Scientist: A tyrosine stands out on a helix of this target, an Asgard group DUF6935 domain-containing protein, with a second tyrosine right beside it.

The target sequence: MAKKVTNKMYTDFKKFKSAWEKDADSPYNTIMYYLIAALNIEKDPDLANAMMTVVVSKNDSVEDSKSPSGRKLRRTGAAYYIGQFQRNTDIAKSFVGGTQENDYQIDEDKLVMTVVKEQDKRNKEKKIFIQSGGKDNPTPVTLARNKSGQWKLIEYSSICTGVKPRLDTVGDF

The starting minibinder: GPEAELDRWAAAYPESADLKAAALQYVREKVGREDVSKERVAEALLQFKADSGMGDVLDLPPDEFERVVDALYDVLLRQ

The predicted pose of the binder on its target:
């Protein structure tokens, strides 16, 4: 049974973090905040990096006093995903209302993510599959609960993989 | 060494015959022999996961992703 998660765009780190903390007991909402962070990459990749450190496992980041979160993603790990989102800004949009058919246009006041499947892997871990409007198969994401009961992403390498080109570019030759 | 690290990684997926060989072949093809970098190896590994049909089962959490990238990179440099 499909579930829908609705939120809005955040472009302020402090508001993003405060909003996530109120929603952190939900693995579905935690994924949405990662997507919101990824949407910030186009205009502010450093802000997006700091936002991502809030919602991913702390093992994937290091201390950075210049970051609003006090952390930044490890350069040889989770930070590689930022480059993929930068090269194709449609990837993040595809999870929150963007499709090939609508040229990945989204409503920043009403971001909607669709969860199509989930699996319990072991105590405090869930594998959740989200729908992209630009991929044929649902995208897996694995999360775990920390000691405070907050869900954090622990395996999220598939989110940043490419999507089908926009319809307005297909056949444009 | 890097071969042993790839063997350890592949051993976690016994139902995925030849995962090590498939990943190496795919990454070699995508990166080529010139300007081999960890960044290009990392991008190829992500695309391998997407293209391989193993996206549902092949887990690459960032620490494992980093280790596999390092091992693939070292193997490619020795060629």
């Amino acid at each position: 049974m499909a579930k829908k998660v609705t939120n809005k765009m955040y472009t302020d780190f402090k508001k993003f973090k405060s909003a996530w903390e109120k929603d952190a007991d939900s693995p579905y909402n935690t994924i949405m905040y990662y997507l919101i962070a990824a949407l910030n990459i186009e205009k502010d990749p450093d802000l997006a990096n700091a936002m991502m450190t809030v919602v991913v496992s702390k093992n994937d980041s290091v201390e950075d006093s210049k970051s609003p979160s006090g952390r930044k993603l490890r350069r040889t790990g989770a930070a590689y995903y930022i480059g993929q989102f930068q090269r194709n800004t449609d990837i993040a949009k595809s999870f929150v209302g963007g499709t090939q058919e609508n040229d990945y246009q989204i409503d920043e006041d009403k971001l909607v993510m669709t969860v199509v499947k989930e699996q319990d892997k072991r105590n405090k871990e869930k594998k959740i599959f989200i729908q992209s409007g630009g991929k044929d198969n649902p995208t897996p994401v694995t999360l775990a609960r920390n000691k405070s009961g907050q869900w954090k992403l622990i395996e999220y390498s598939s989110i940043c993989t490419g999507v089908k080109p926009r319809l307005d570019t297909v056949g444009d030759f | 060494g890097p071969e042993a690290e790839l063997d350890r990684w592949a051993a976690a997926y016994p139902e995925s015959a030849d995962l090590k060989a498939a990943a190496l072949q795919y990454v070699r093809e995508k990166v080529g022999r010139e300007d081999v970098s960890k960044e290009r190896v990392a991008e190829a590994l992500l695309q391998f996961k997407a293209d391989s049909g193993m996206g549902d089962v092949l887990d690459l959490p960032p620490d494992e992703f980093e280790r596999v990238v390092d091992a693939l990179y070292d193997v490619l440099l020795r060629q």

How do they meet?

Colleague: Binder helices 3 and 4 cover those tyrosines, Y80 and Y81, while the connecting loop runs past E155 on a target strand. All structures and binding outcomes here come from computation, not measurement.

Scientist: The first trial is L60->Q/F65->N, in the binder's loop and helix 4. How does it fare?

Colleague: It scores far below the start. Originally, L60's backbone hydrogen-bonds to target E155, and F65 rests against both tyrosines. The variant has no reliable pose. Trading hydrophobic side chains for amides may weaken packing, but this trial cannot separate the replacements.

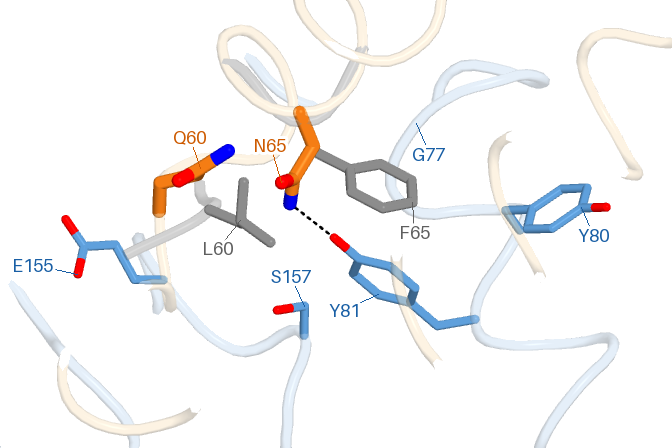
L60->Q/F65->N near target Y80, Y81 and E155, with old side chains gray, new ones orange and target residues blue. Throughout, dashed lines are the polar contacts of just the one model drawn; only those that persist from model to model count as bonds in the text.

Scientist: What about L46->F, in helix 3?

Colleague: The calculation disfavors it. The leucine nestles against target Y81, Q84 and S157, whereas the phenylalanine variant cannot be placed with confidence. A rigid ring may be too bulky there.

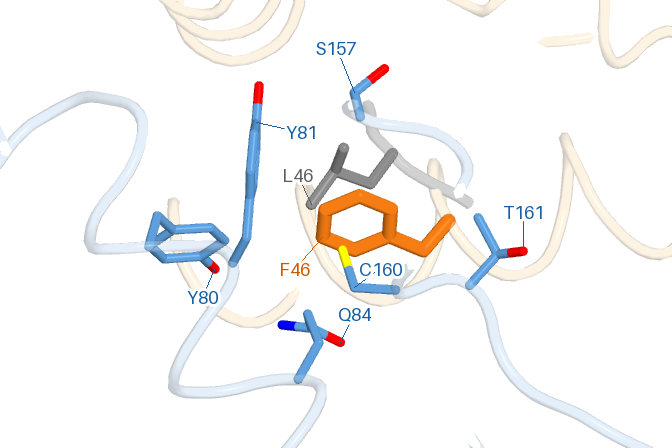
L46->F beside target Y81, Q84 and S157.

Scientist: And E43->D/D59->Y, in helix 3 and the loop?

Colleague: That pair is predicted to be helpful and becomes the incumbent, the best design so far. D43 keeps the salt bridge to target R87 and adds a hydrogen bond to Q84. Y59 gives up aspartate's salt bridges to target K121 and K127, but still lies against E155, now without a like charge. Relieving that repulsion may help, though either replacement could be responsible.

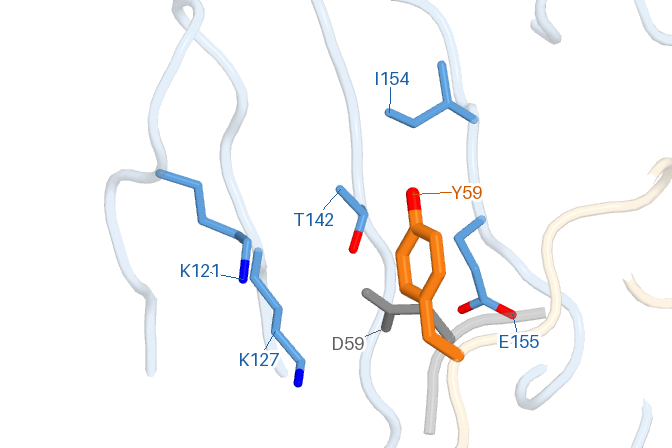
D59->Y near target K121, K127 and E155.

Scientist: What happens with Y59->G?

Colleague: It is strongly disfavored by the calculation. The tyrosine that leans on target E155 is gone, and no dependable pose emerges. Glycine is also uncharged, so avoiding repulsion seems insufficient. The loop probably needs a side chain for packing or to limit its flexibility.

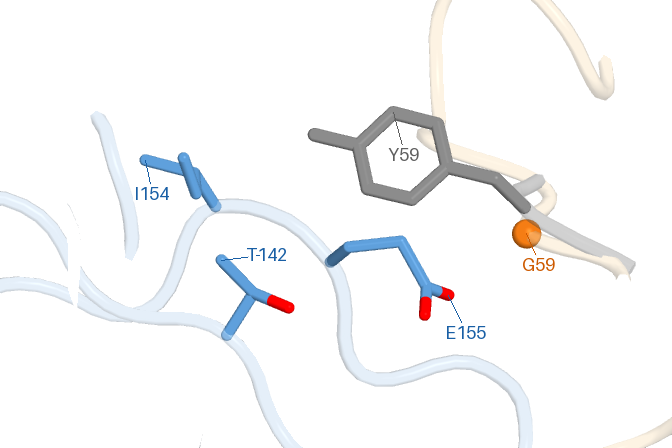
Y59->G near target T142, I154 and E155.

Scientist: How does L46->H do?

Colleague: It scores far below the incumbent, where L46 touches target C160 as well as Y81, Q84 and S157. Histidine leaves the binder's placement uncertain. Its flat, polar ring plausibly fits poorly into the space leucine fills.

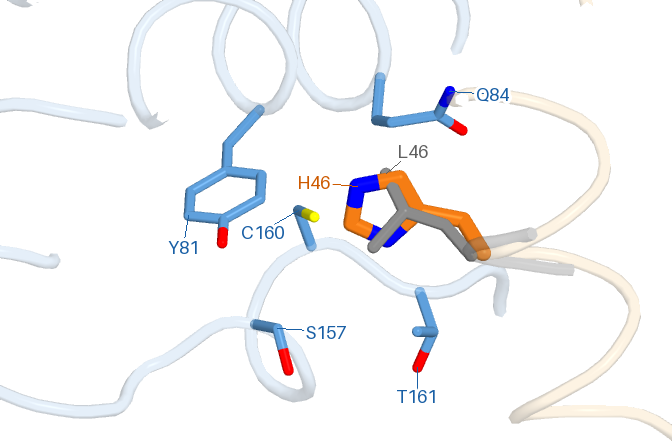
L46->H laid onto the earlier design's pose, beside target Y81, Q84 and C160.

Scientist: And L46->N/E66->D, spanning helices 3 and 4?

Colleague: Together they are predicted to be very harmful, and no convincing complex forms. Asparagine puts a polar group into leucine's packing site, while aspartate shortens a side chain that touches and hydrogen-bonds to target T76. Either could contribute.

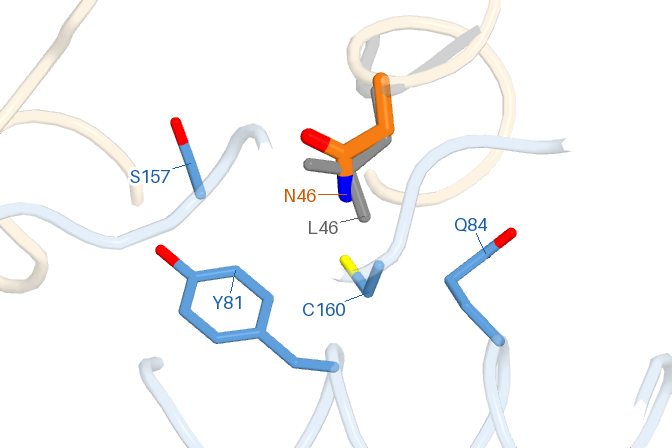
L46->N laid onto the earlier design's pose, near target Y81, Q84 and S157.

Scientist: What does K38->R do in helix 3?

Colleague: It is predicted to be harmless, scoring about level with the incumbent, which stays. Lysine only grazes target Y80. Arginine reaches T76, resting on it and hydrogen-bonding to its backbone, but the new contact brings no evident benefit.

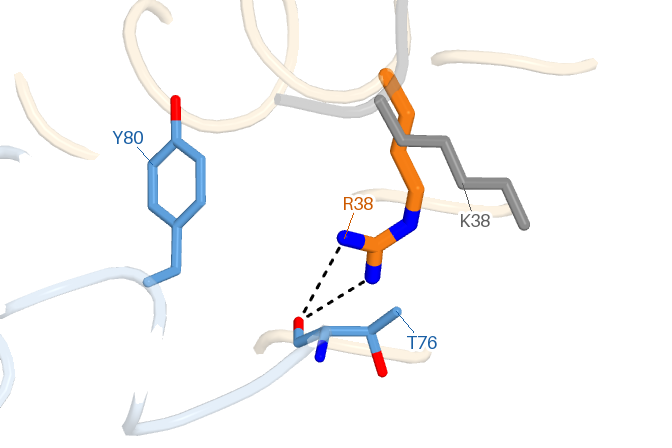
K38->R near target T76 and Y80.

Scientist: How about K49->E/F65->I, in helices 3 and 4?

Colleague: The calculation strongly disfavors the pair. K49 forms a salt bridge with target E155 and hydrogen bonds with S157 and S158, while F65 contacts the tyrosines. The variant has no trustworthy pose. Placing an acid opposite E155 is a plausible cause, but this trial doesn't isolate it.

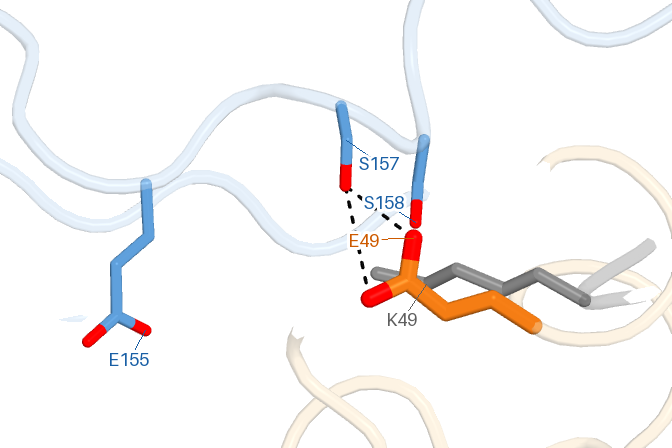
K49->E near target E155, S157 and S158.

Scientist: And L46->M?

Colleague: That scores far below the incumbent, with the docking unresolved. Methionine is hydrophobic, but longer and unbranched. Taken with the other replacements here, this suggests that the patch around target Y81, Q84, S157 and C160 suits leucine's particular shape.

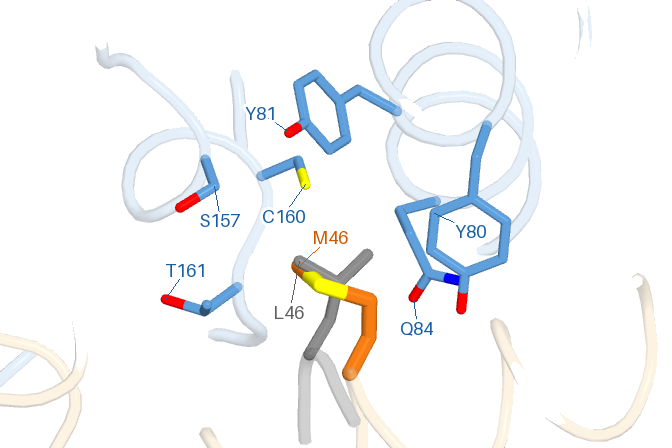
L46->M beside target Y81, Q84, S157 and C160.

Scientist: What comes of D43->G?

Colleague: It is favored by the calculation and carried forward. Aspartate's salt bridge to target R87 and hydrogen bond to Q84 disappear, leaving glycine just brushing Q84. The contacts don't explain the gain, especially as glycine usually destabilizes helices.

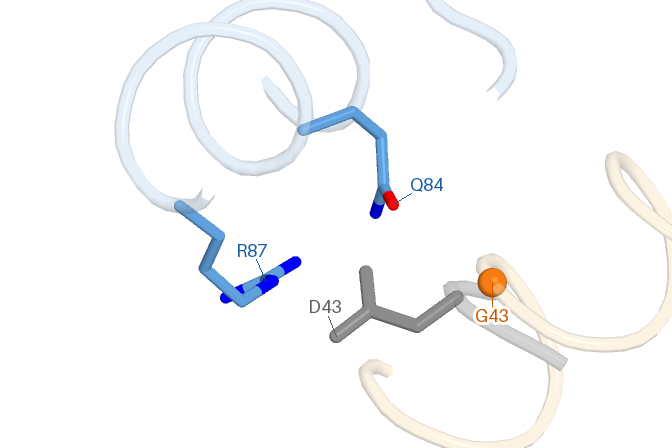
D43->G near target Q84 and R87.

Scientist: What about F65->I alone?

Colleague: It scores above the incumbent and takes its place. Like phenylalanine, isoleucine sits against target Y80 and Y81. Binder V69 now reaches Y80, while L46 loses target C160 and Y59 loses target T142. The smaller hydrophobic side chain may let helix 4 settle differently. This also points to K49->E as the problem in the earlier pair, although position 43 has since changed.

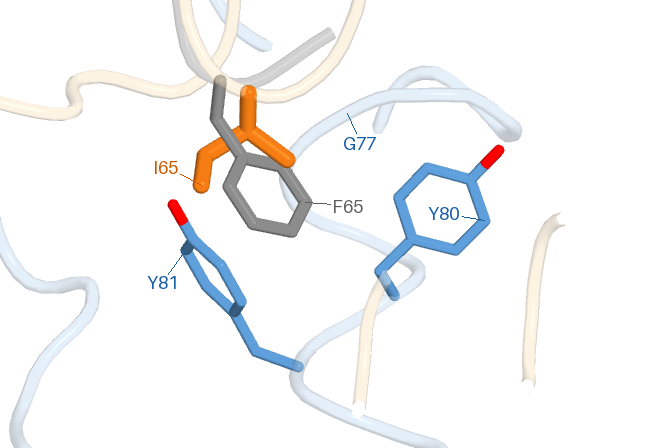
F65->I beside target Y80 and Y81.

Scientist: And P62->V/E66->K, both in helix 4?

Colleague: The calculation disfavors them heavily. Proline fits against target D60, G77, A78, Y81 and Y156, and valine loses Y81 and Y156. Lysine still touches target T76 but lacks glutamate's hydrogen bond. Either loss could matter, as could losing proline's rigidity at the start of the helix.

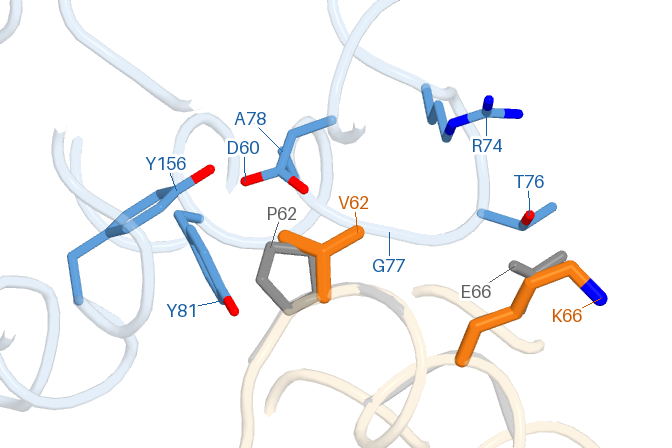
P62->V/E66->K near target T76, A78, Y81 and Y156.

Scientist: How does K38->L fare?

Colleague: It is predicted to be harmful. In the incumbent, lysine lies against target Y80, and leucine does too, so the contacts offer no clear explanation. Since arginine is tolerated, a long, positively charged side chain may suit this position.

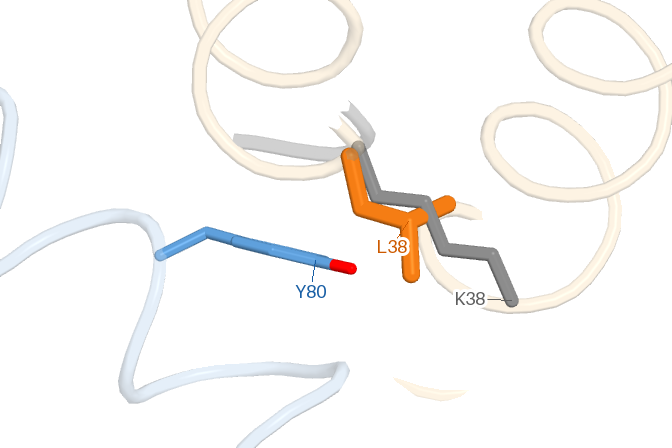
K38->L beside target Y80.

Scientist: What does L60->Q do by itself?

Colleague: It scores far below the incumbent. The backbone hydrogen bond to target E155 survives, but binder I65 loses contact with target Y81. Leucine may brace the loop and helix 4 from within the binder. This replacement could account for the first trial's result, leaving the effect of F65->N unknown.

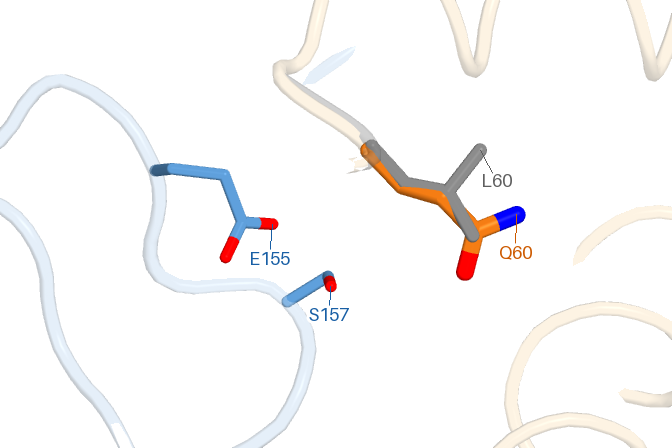
L60->Q near target E155 and S157.

Scientist: And P61->E, in the loop?

Colleague: It is predicted to be very harmful. Proline rests on target E155, while the glutamate variant finds no credible pose. It probably both loosens the loop and sets one negative charge against another.

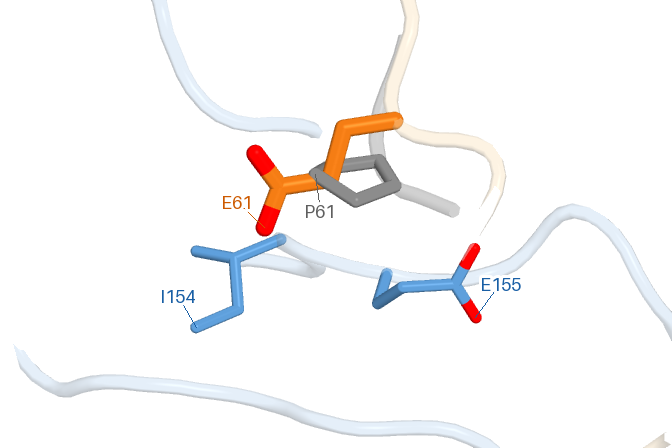
P61->E near target I154 and E155.

Scientist: Which design comes out best overall?

Colleague: The one carrying E43->G/D59->Y/F65->I relative to the start. It scores far above the starting design, with a confidently predicted interface.

Its sequence: GPEAELDRWAAAYPESADLKAAALQYVREKVGREDVSKERVAGALLQFKADSGMGDVLYLPPDEIERVVDALYDVLLRQ

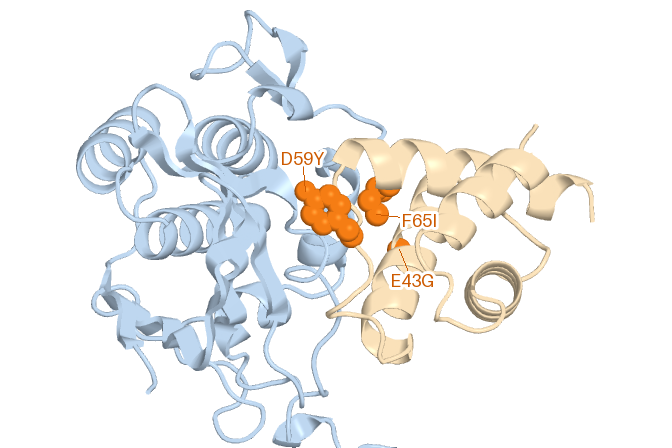
The whole final complex, with the target pale blue, the binder pale orange and side chains that differ from the start as orange spheres.

Scientist: So what does this target want from a binder?

Colleague: The predictions favor well-fitted hydrophobic side chains over its tyrosines: binder L46 against Y81, and isoleucine rather than phenylalanine at 65, with A42 and V69 on Y80. Around target E155, they favor the binder's positive K49 and a loop with Y59, hydrophobic L60 and rigid P61. Binder P62 and E66 seem worth keeping, though they change only in paired replacements. Lysine or arginine suits position 38, and 43 needs no salt bridge. The predictions argue against reshaping L46, putting glycine at 59, making 60 polar, or placing acids opposite the target's E155.